The starting design is an 85-residue minibinder that sits against a DUF1476 domain-containing protein from Cohaesibacter.

Target sequence: MTTFDNREFGYEAKFAHDQEVIFRATARRNKLIAHWAADKLGFIEEEAGKYADLMIRNSLKVSDDDDVVHRILEDFRNHGMPWSEHRIRQKLSHFMSIALGEVTASA

Starting sequence: MTLKERLSILATLMRYVSILLASPKYSKAEKRELDKAWDRAEATYKNVDIVERAGGTSGSPGGRVVSKQADDAANFAQDKIVALL

A model of the two together, with the target as the first chain:
Amino acid sequence: MTTFDNREFGYEAKFAHDQEVIFRATARRNKLIAHWAADKLGFIEEEAGKYADLMIRNSLKVSDDDDVVHRILEDFRNHGMPWSEHRIRQKLSHFMSIALGEVTASA
Amino acid sequence: MTLKERLSILATLMRYVSILLASPKYSKAEKRELDKAWDRAEATYKNVDIVERAGGTSGSPGGRVVSKQADDAANFAQDKIVALL
């Protein structure tokens, strides 16, 4: 396979369906936790939206749950809210459950 | 940011674009925008790869040019992906 034949590979219906569900649920989960974190940090209205949008955009640069968790931990620490990584991961799991339900109901 | 990191970001965004392109739920207009994002990211990936293999860095003259192209293509892809979230 050449370096850039991935576009054809990405059109395979079976592979694409499973990956789309995972991608949409992950993206929705990240949106939910980003807004939750914005609320905990005291952001409202436009500021909350800007915080969440930046977190969502940054999450698209990496395929890594650790990135979202560590960004929230750092922001909370800087705001005087030293939550444990375990607590943040519990929230992530909670939002993933919600996101999967939403994505699979609309599929 | 290094040229290698830019290649990784472009590859990640191209994978997400391909996942969305394969979905039946998006309109032809939305898929046209995703196709544009793919084409720009792919072309830029090739340009960055050429410079990187030639020993260029993000600070070299050619590296600065392809770095801007890559950052612009990545931002464009992010915009189109976020619009569908």

All structures here, and all gains, losses and ties, are computational estimates rather than measurements.

The binder's first and third helices lay Leu13, Tyr16, Leu20, Ile81 and the terminal Leu85 over a hydrophobic patch formed by target Phe23 and Leu60. The loop after the first helix passes target Glu20 and Arg24, while the second helix meets target Arg7. Each candidate carries one replacement in the binder and is compared with the reference, the best design so far.

Problem: Threonine 12, in the first helix, only brushes the target stretch from Leu60 to Ser63. How does changing threonine 12 to glutamate affect predicted affinity?

Solution: The candidate matches the reference closely and is not kept. Glu12 hydrogen-bonds to target Ser63, but that may only repay the cost of drawing a charged group out of water.

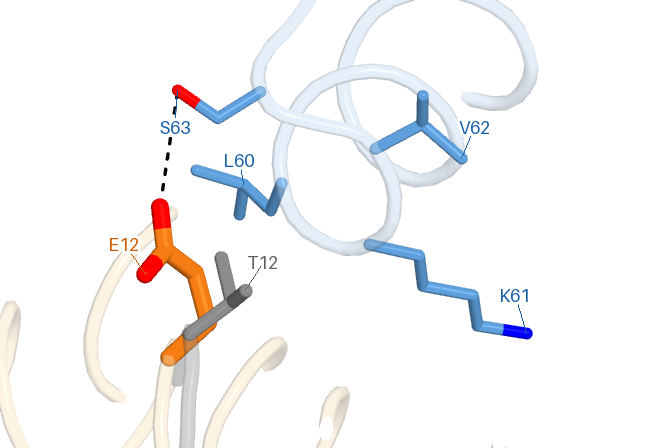
Threonine 12 (gray) to glutamate (orange), with target Leu60, Lys61, Val62 and Ser63 in blue. The close-ups each come from a single predicted structure, whose polar contacts are dashed; some don't hold up in repeat predictions, and the text doesn't count them.

Problem: Methionine 14, also in the first helix, rests against target Phe4. What happens to binding if we change methionine 14 to glutamate?

Solution: Predicted binding gets weaker, so methionine stays. The candidate cannot be placed reliably on the target, but a carboxylate is plausibly a poor substitute for a greasy chain beside an aromatic ring.

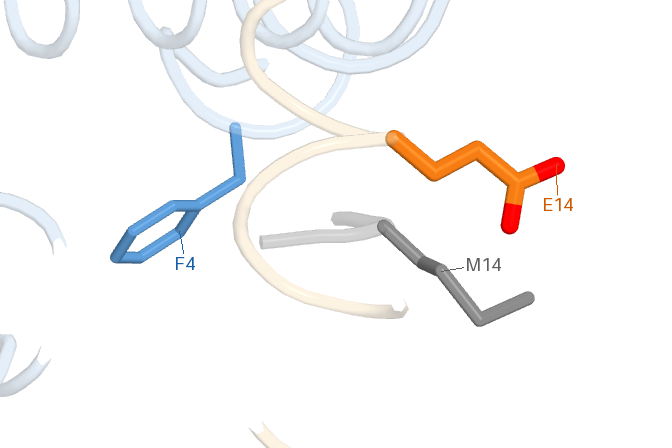
Methionine 14 to glutamate, with target Phe4.

Problem: Glutamate 42, in the second helix, grazes target Phe4. Characterise the outcome of changing glutamate 42 to aspartate.

Solution: Predicted binding is essentially unchanged, and the reference stands. Asp42 makes no lasting contact, and binder Asp35, Trp38 and Asp39 all let go of target Arg7. That this costs so little suggests the Arg7 contacts bear little load.

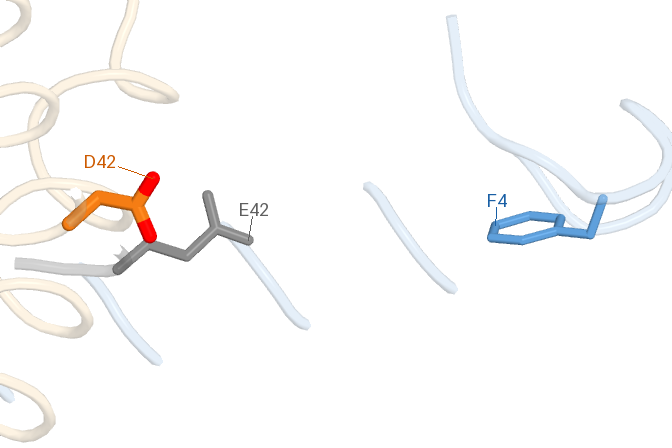
Glutamate 42 to aspartate, with target Phe4.

Problem: Aspartate 35, in the second helix, forms a salt bridge with target Arg7. Suppose we change aspartate 35 to glutamine. What would happen to binding?

Solution: It is predicted to improve, and this candidate becomes the reference. Gln35 has no steady partner, and binder Asp39 also loses its bridge to Arg7. However, binder Thr12 now packs against target Lys61, and binder Tyr16 hydrogen-bonds to the backbone of target Val62. Loosening the second helix may let the first settle better.

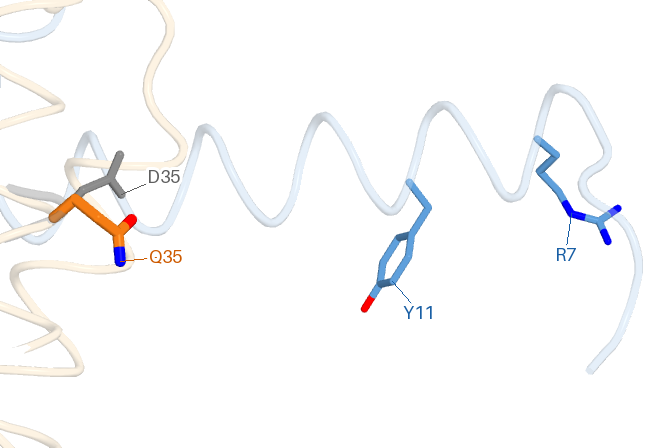
Aspartate 35 to glutamine, with target Arg7 and Tyr11.

Problem: Aspartate 79, in the third helix, makes a salt bridge to target Arg57. How does a candidate changing aspartate 79 to glutamate compare with the reference?

Solution: It falls short in predicted affinity and is set aside. Glu79 hardly reaches Arg57, and binder Thr12 and Tyr16 lose their hold around target Lys61 and Val62. The charge is the same, so the extra methylene probably misplaces the carboxylate.

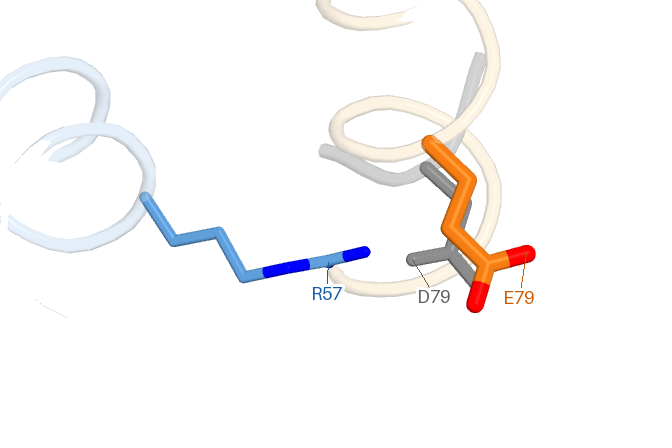
Aspartate 79 to glutamate, with target Arg57.

Problem: In the reference, threonine 12 lies against target Lys61 and Val62. What happens if we change threonine 12 to tryptophan?

Solution: Modelled binding weakens, and threonine stays. Trp12 leans on target Ser63 in place of those partners. Since glutamate is tolerated here in the starting design, the likely trouble is the bulk and rigidity of the indole ring.

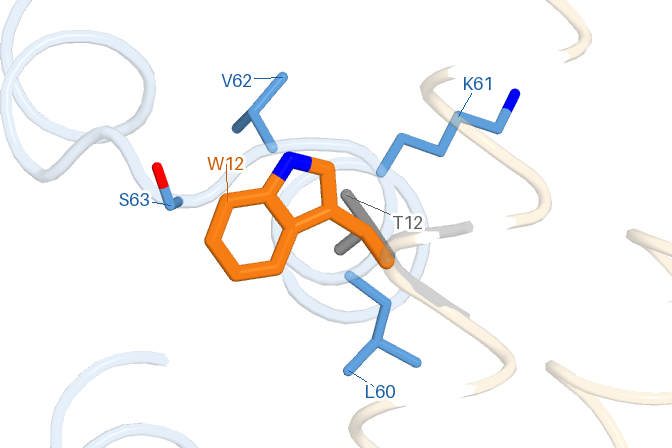
Threonine 12 to tryptophan, with target Leu60, Lys61, Val62 and Ser63.

Problem: Serine 23, in the loop after the first helix, touches target Glu20 and hydrogen-bonds to it. Characterise the effect of changing serine 23 to arginine.

Solution: Predicted binding is impaired, so serine is retained. Arg23 only skims target Ala16 and Glu20, and the contacts of binder Thr12 and Tyr16 around target Lys61 and Val62 disappear. An opposite charge apparently does not help when the side chain is too long for a spot that suits a small hydroxyl.

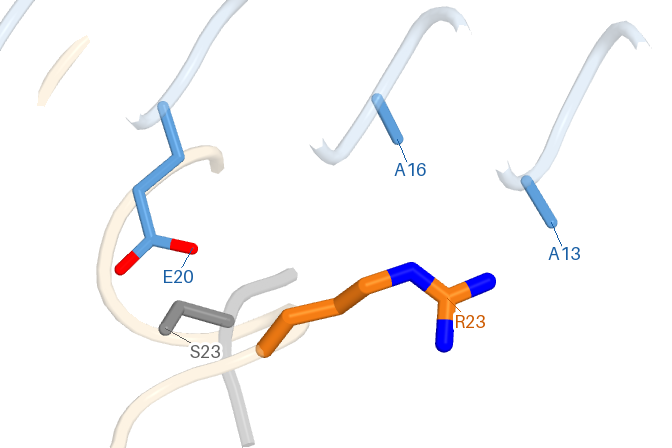
Serine 23 to arginine, with target Ala13, Ala16 and Glu20.

Problem: Leucine 13, in the first helix, packs against target Leu60. Suppose we change leucine 13 to tryptophan. What would follow?

Solution: Binding is expected to weaken greatly, and the candidate is dropped. No dependable bound arrangement emerges. Tryptophan is still hydrophobic, so a reasonable inference is that it is too large for the space leucine fills.

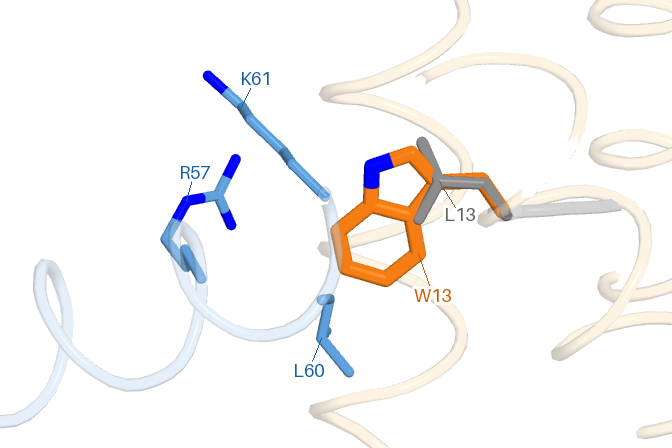
Leucine 13 to tryptophan, laid onto the reference's pose, with target Arg57, Leu60 and Lys61.

Problem: Tyrosine 16, in the first helix, covers target Phe23 and Leu60 and hydrogen-bonds to the backbone of target Val62. How does the candidate compare if we change tyrosine 16 to phenylalanine?

Solution: Its computed affinity is close to that of the reference, which stays. Phe16 keeps the ring packing without the hydrogen bond, while binder Thr12 slips off target Lys61 and Val62. The ring seems to matter more than the hydroxyl.

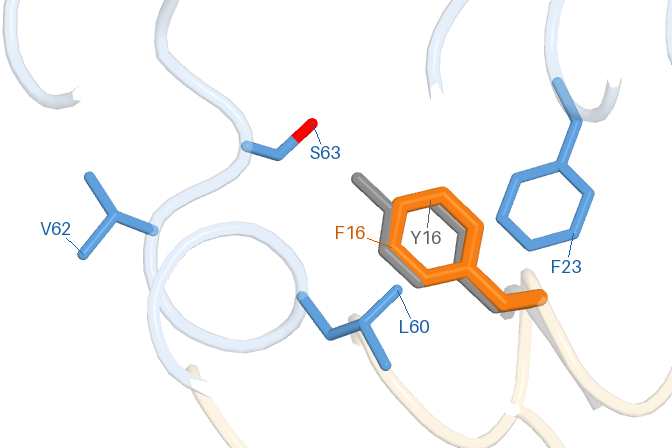
Tyrosine 16 to phenylalanine, with target Phe23, Leu60, Val62 and Ser63.

Problem: Lysine 25, in the loop, lies against target Arg24, bringing like charges together. What happens to binding if we change lysine 25 to arginine?

Solution: Predicted binding improves greatly, making this the new reference. Arg25 still lies against Arg24 but adds a salt bridge with target Glu20. Its broad guanidinium group probably reaches the carboxylate in a way lysine does not, offsetting the nearby repulsion.

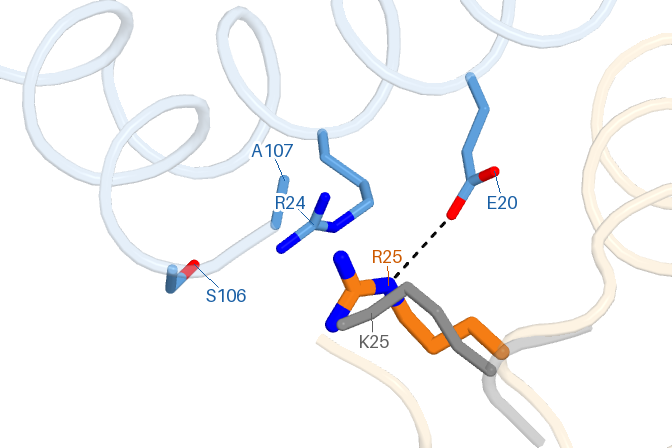
Lysine 25 to arginine, with target Glu20, Arg24, Ser106 and Ala107.

Problem: Valine 82, in the third helix, makes only glancing contact with target Arg57 and Leu60. Characterise the outcome of changing valine 82 to leucine.

Solution: Modelled binding is improved, and the replacement is carried forward. Leu82 packs against both residues. Binder Leu85 gains contact with target Phe23, although binder Gln78 leaves target Lys61. The longer side chain likely fills a gap beside the hydrophobic patch, and leucine also suits a helix better than valine does.

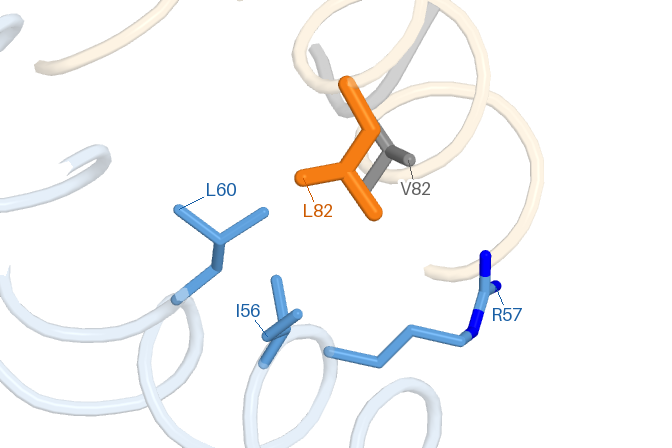
Valine 82 to leucine, with target Ile56, Arg57 and Leu60.

Problem: Arginine 25 now bridges to target Glu20 while lying against target Arg24. Suppose we change arginine 25 to glutamine. What would happen to binding?

Solution: It is predicted to weaken, so arginine stays. Gln25 hydrogen-bonds to Glu20 and removes the repulsion, but gives up the salt bridge and the packing against Arg24. Those contacts appear to be worth more than the relief.

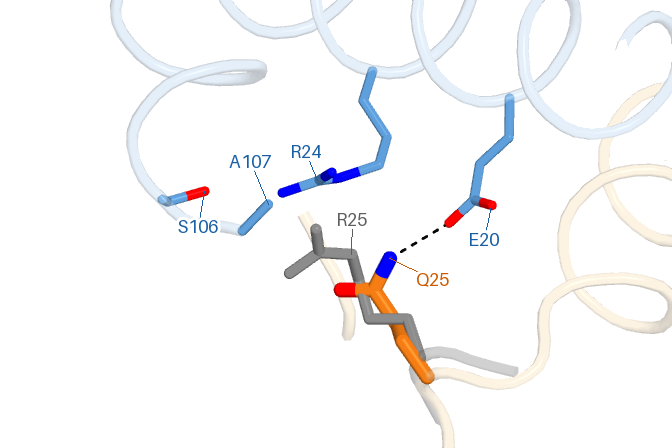
Arginine 25 to glutamine, with target Glu20, Arg24, Ser106 and Ala107.

Problem: Leucine 20, in the first helix, sits on target Phe23. How does a candidate changing leucine 20 to arginine compare with the reference?

Solution: It falls far short in predicted affinity and is discarded. Its position on the target is uncertain, so no new contacts can be described. Pushing a charge into the hydrophobic patch probably carries a heavy desolvation cost.

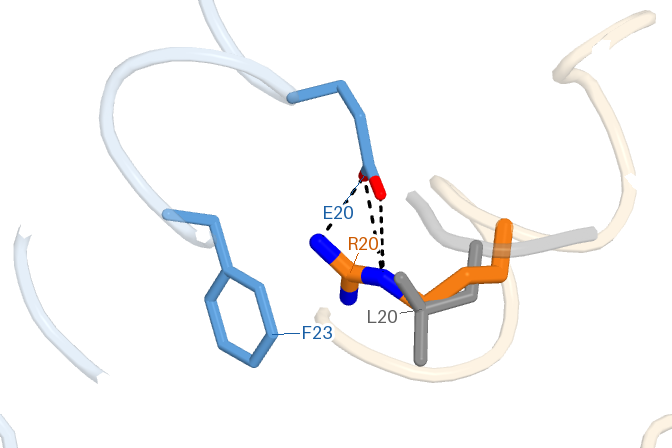
Leucine 20 to arginine, with target Glu20 and Phe23.

Problem: With Leu82 in place in the binder, arginine 25 contacts target Glu20 and Arg24. What happens if we return arginine 25 to lysine?

Solution: Computed binding gets weaker, and the reference holds. Lys25 remains near the positive charge of Arg24, with neither the packing nor the Glu20 bridge. Together with the glutamine result, this suggests the site rewards arginine's shape and charge in combination.

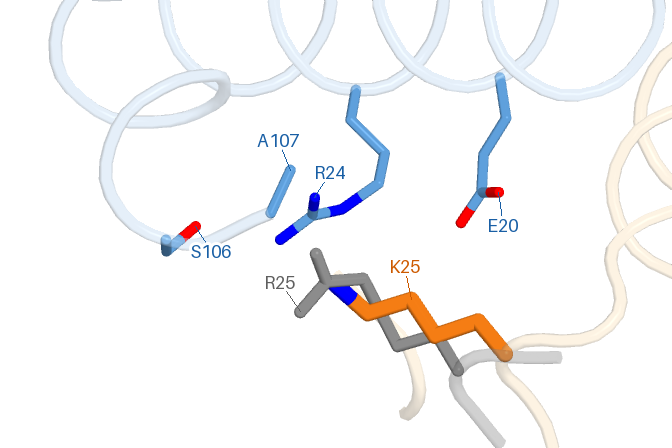
Arginine 25 to lysine, with target Glu20, Arg24, Ser106 and Ala107.

Problem: Glutamine 78, in the third helix, touches target Arg57 and Leu60 and hydrogen-bonds to the side chain and backbone of Arg57. Characterise the effect of changing glutamine 78 to valine.

Solution: Predicted binding is improved, and the candidate becomes the reference. Val78 trades those hydrogen bonds for packing across target Arg57, Leu60 and Lys61. Binder Asn75 gains a hydrogen bond to Lys61, binder Tyr16 shifts its bond from target Val62 to Ser63, and binder Thr12 leaves Val62. A compact nonpolar group may better suit Leu60 and the aliphatic stems of its charged neighbours.

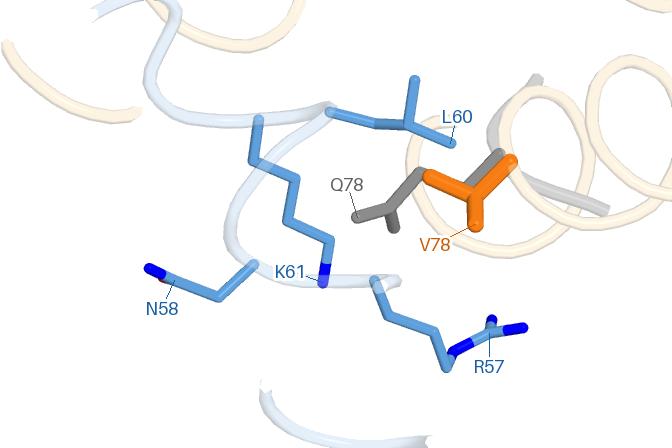
Glutamine 78 to valine, with target Arg57, Asn58, Leu60 and Lys61.

Problem: Asparagine 75, in the third helix, hydrogen-bonds to target Arg57 and Lys61, and its backbone also bonds to Arg57. Suppose we change asparagine 75 to glutamine. What would happen to binding?

Solution: Little change is predicted, and asparagine stays. Gln75 holds no steady contact, while binder Leu82 picks up packing against Arg57. Either that compensates, or the lost hydrogen bonds contribute little; the contacts do not settle which.

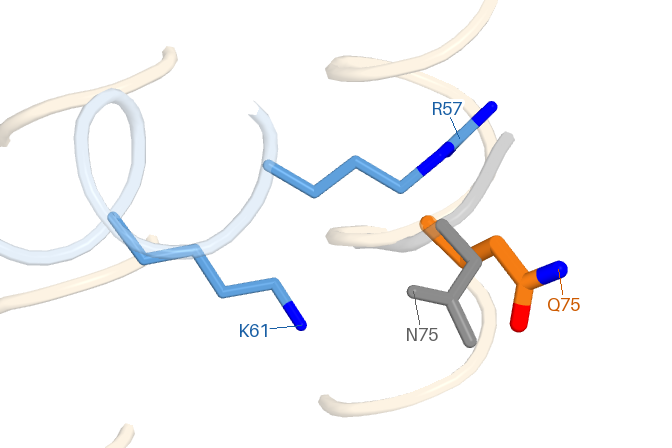
Asparagine 75 to glutamine, with target Arg57 and Lys61.

Problem: Leucine 13 still rests on target Leu60. How does the candidate compare if we change leucine 13 to arginine?

Solution: Its predicted affinity is far below that of the reference, so leucine remains. Arg13 packs against target Leu60 and Lys61 and hydrogen-bonds to the Leu60 backbone. Yet binder Asn75 and Val78 lose Lys61, and binder Ile81 loses Leu60. Like tryptophan, arginine may be too large here, and its own contacts seem to come at the third helix's expense.

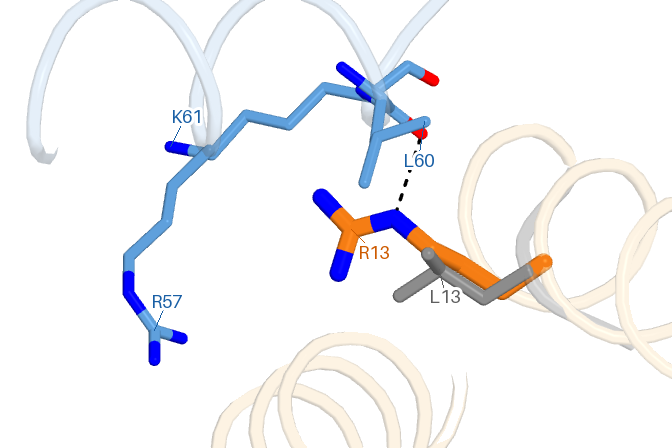
Leucine 13 to arginine, with target Arg57, Leu60 and Lys61.

Problem: Tyrosine 16 now lies over target Phe23 and Leu60 and hydrogen-bonds to target Ser63. What happens if we change tyrosine 16 to tryptophan?

Solution: Predicted binding is roughly unchanged, and tyrosine is kept. Trp16 preserves the packing, extends it to Ser63 and hydrogen-bonds to the Leu60 backbone. As with phenylalanine, an aromatic ring over the patch appears sufficient.

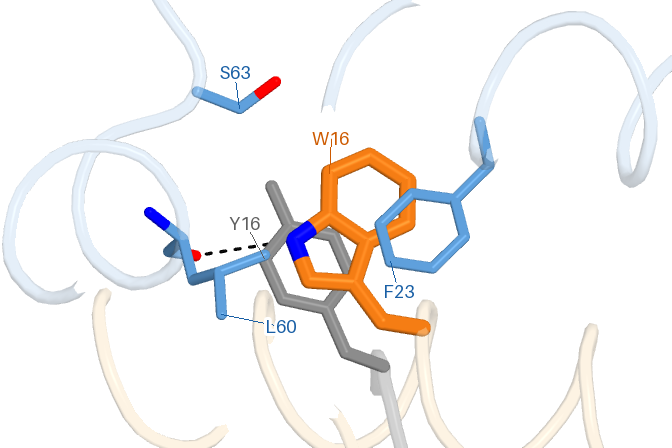
Tyrosine 16 to tryptophan, with target Phe23, Leu60 and Ser63.

The best design of the series combines aspartate 35 to glutamine, lysine 25 to arginine, valine 82 to leucine and glutamine 78 to valine. It ranks far above the start in predicted binding, and its interface is modelled with confidence.

Final sequence: MTLKERLSILATLMRYVSILLASPRYSKAEKRELQKAWDRAEATYKNVDIVERAGGTSGSPGGRVVSKQADDAANFAVDKILALL

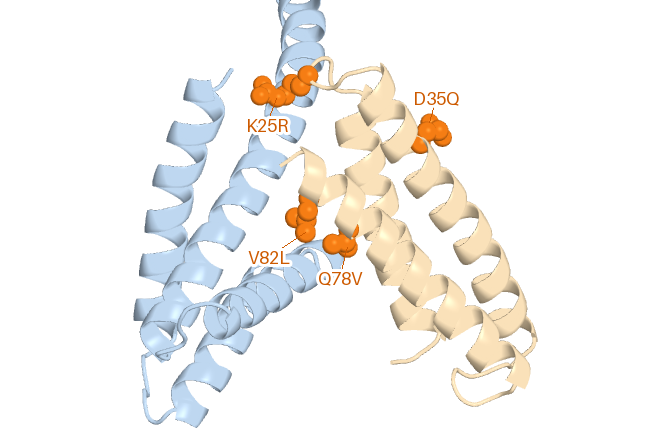
The final complex, with the target in pale blue, the binder in pale orange and the side chains that differ from the start as orange spheres.

The predictions favor a binder that covers target Phe23 and Leu60 with well-fitted hydrophobic side chains: leucine at 13, 20 and 82, valine at 78, and an aromatic ring at 16, where tyrosine, phenylalanine and tryptophan all serve. Binder Ile81 and Leu85 complete this cover, though neither is varied here. Around the patch, the favored polar residues have a particular reach: serine at 23 and arginine at 25 for target Glu20, and aspartate at 79 for target Arg57.

Salt bridges to target Arg7 appear dispensable, with glutamine preferred to aspartate at binder position 35, and an added hydrogen bond is no guarantee of a gain. The predictions argue against tryptophan at 12 or 13, arginine at 13, 20 or 23, glutamate at 14 or 79, and lysine or glutamine at 25. The heaviest predicted penalties come from disturbing binder Leu13 and Leu20.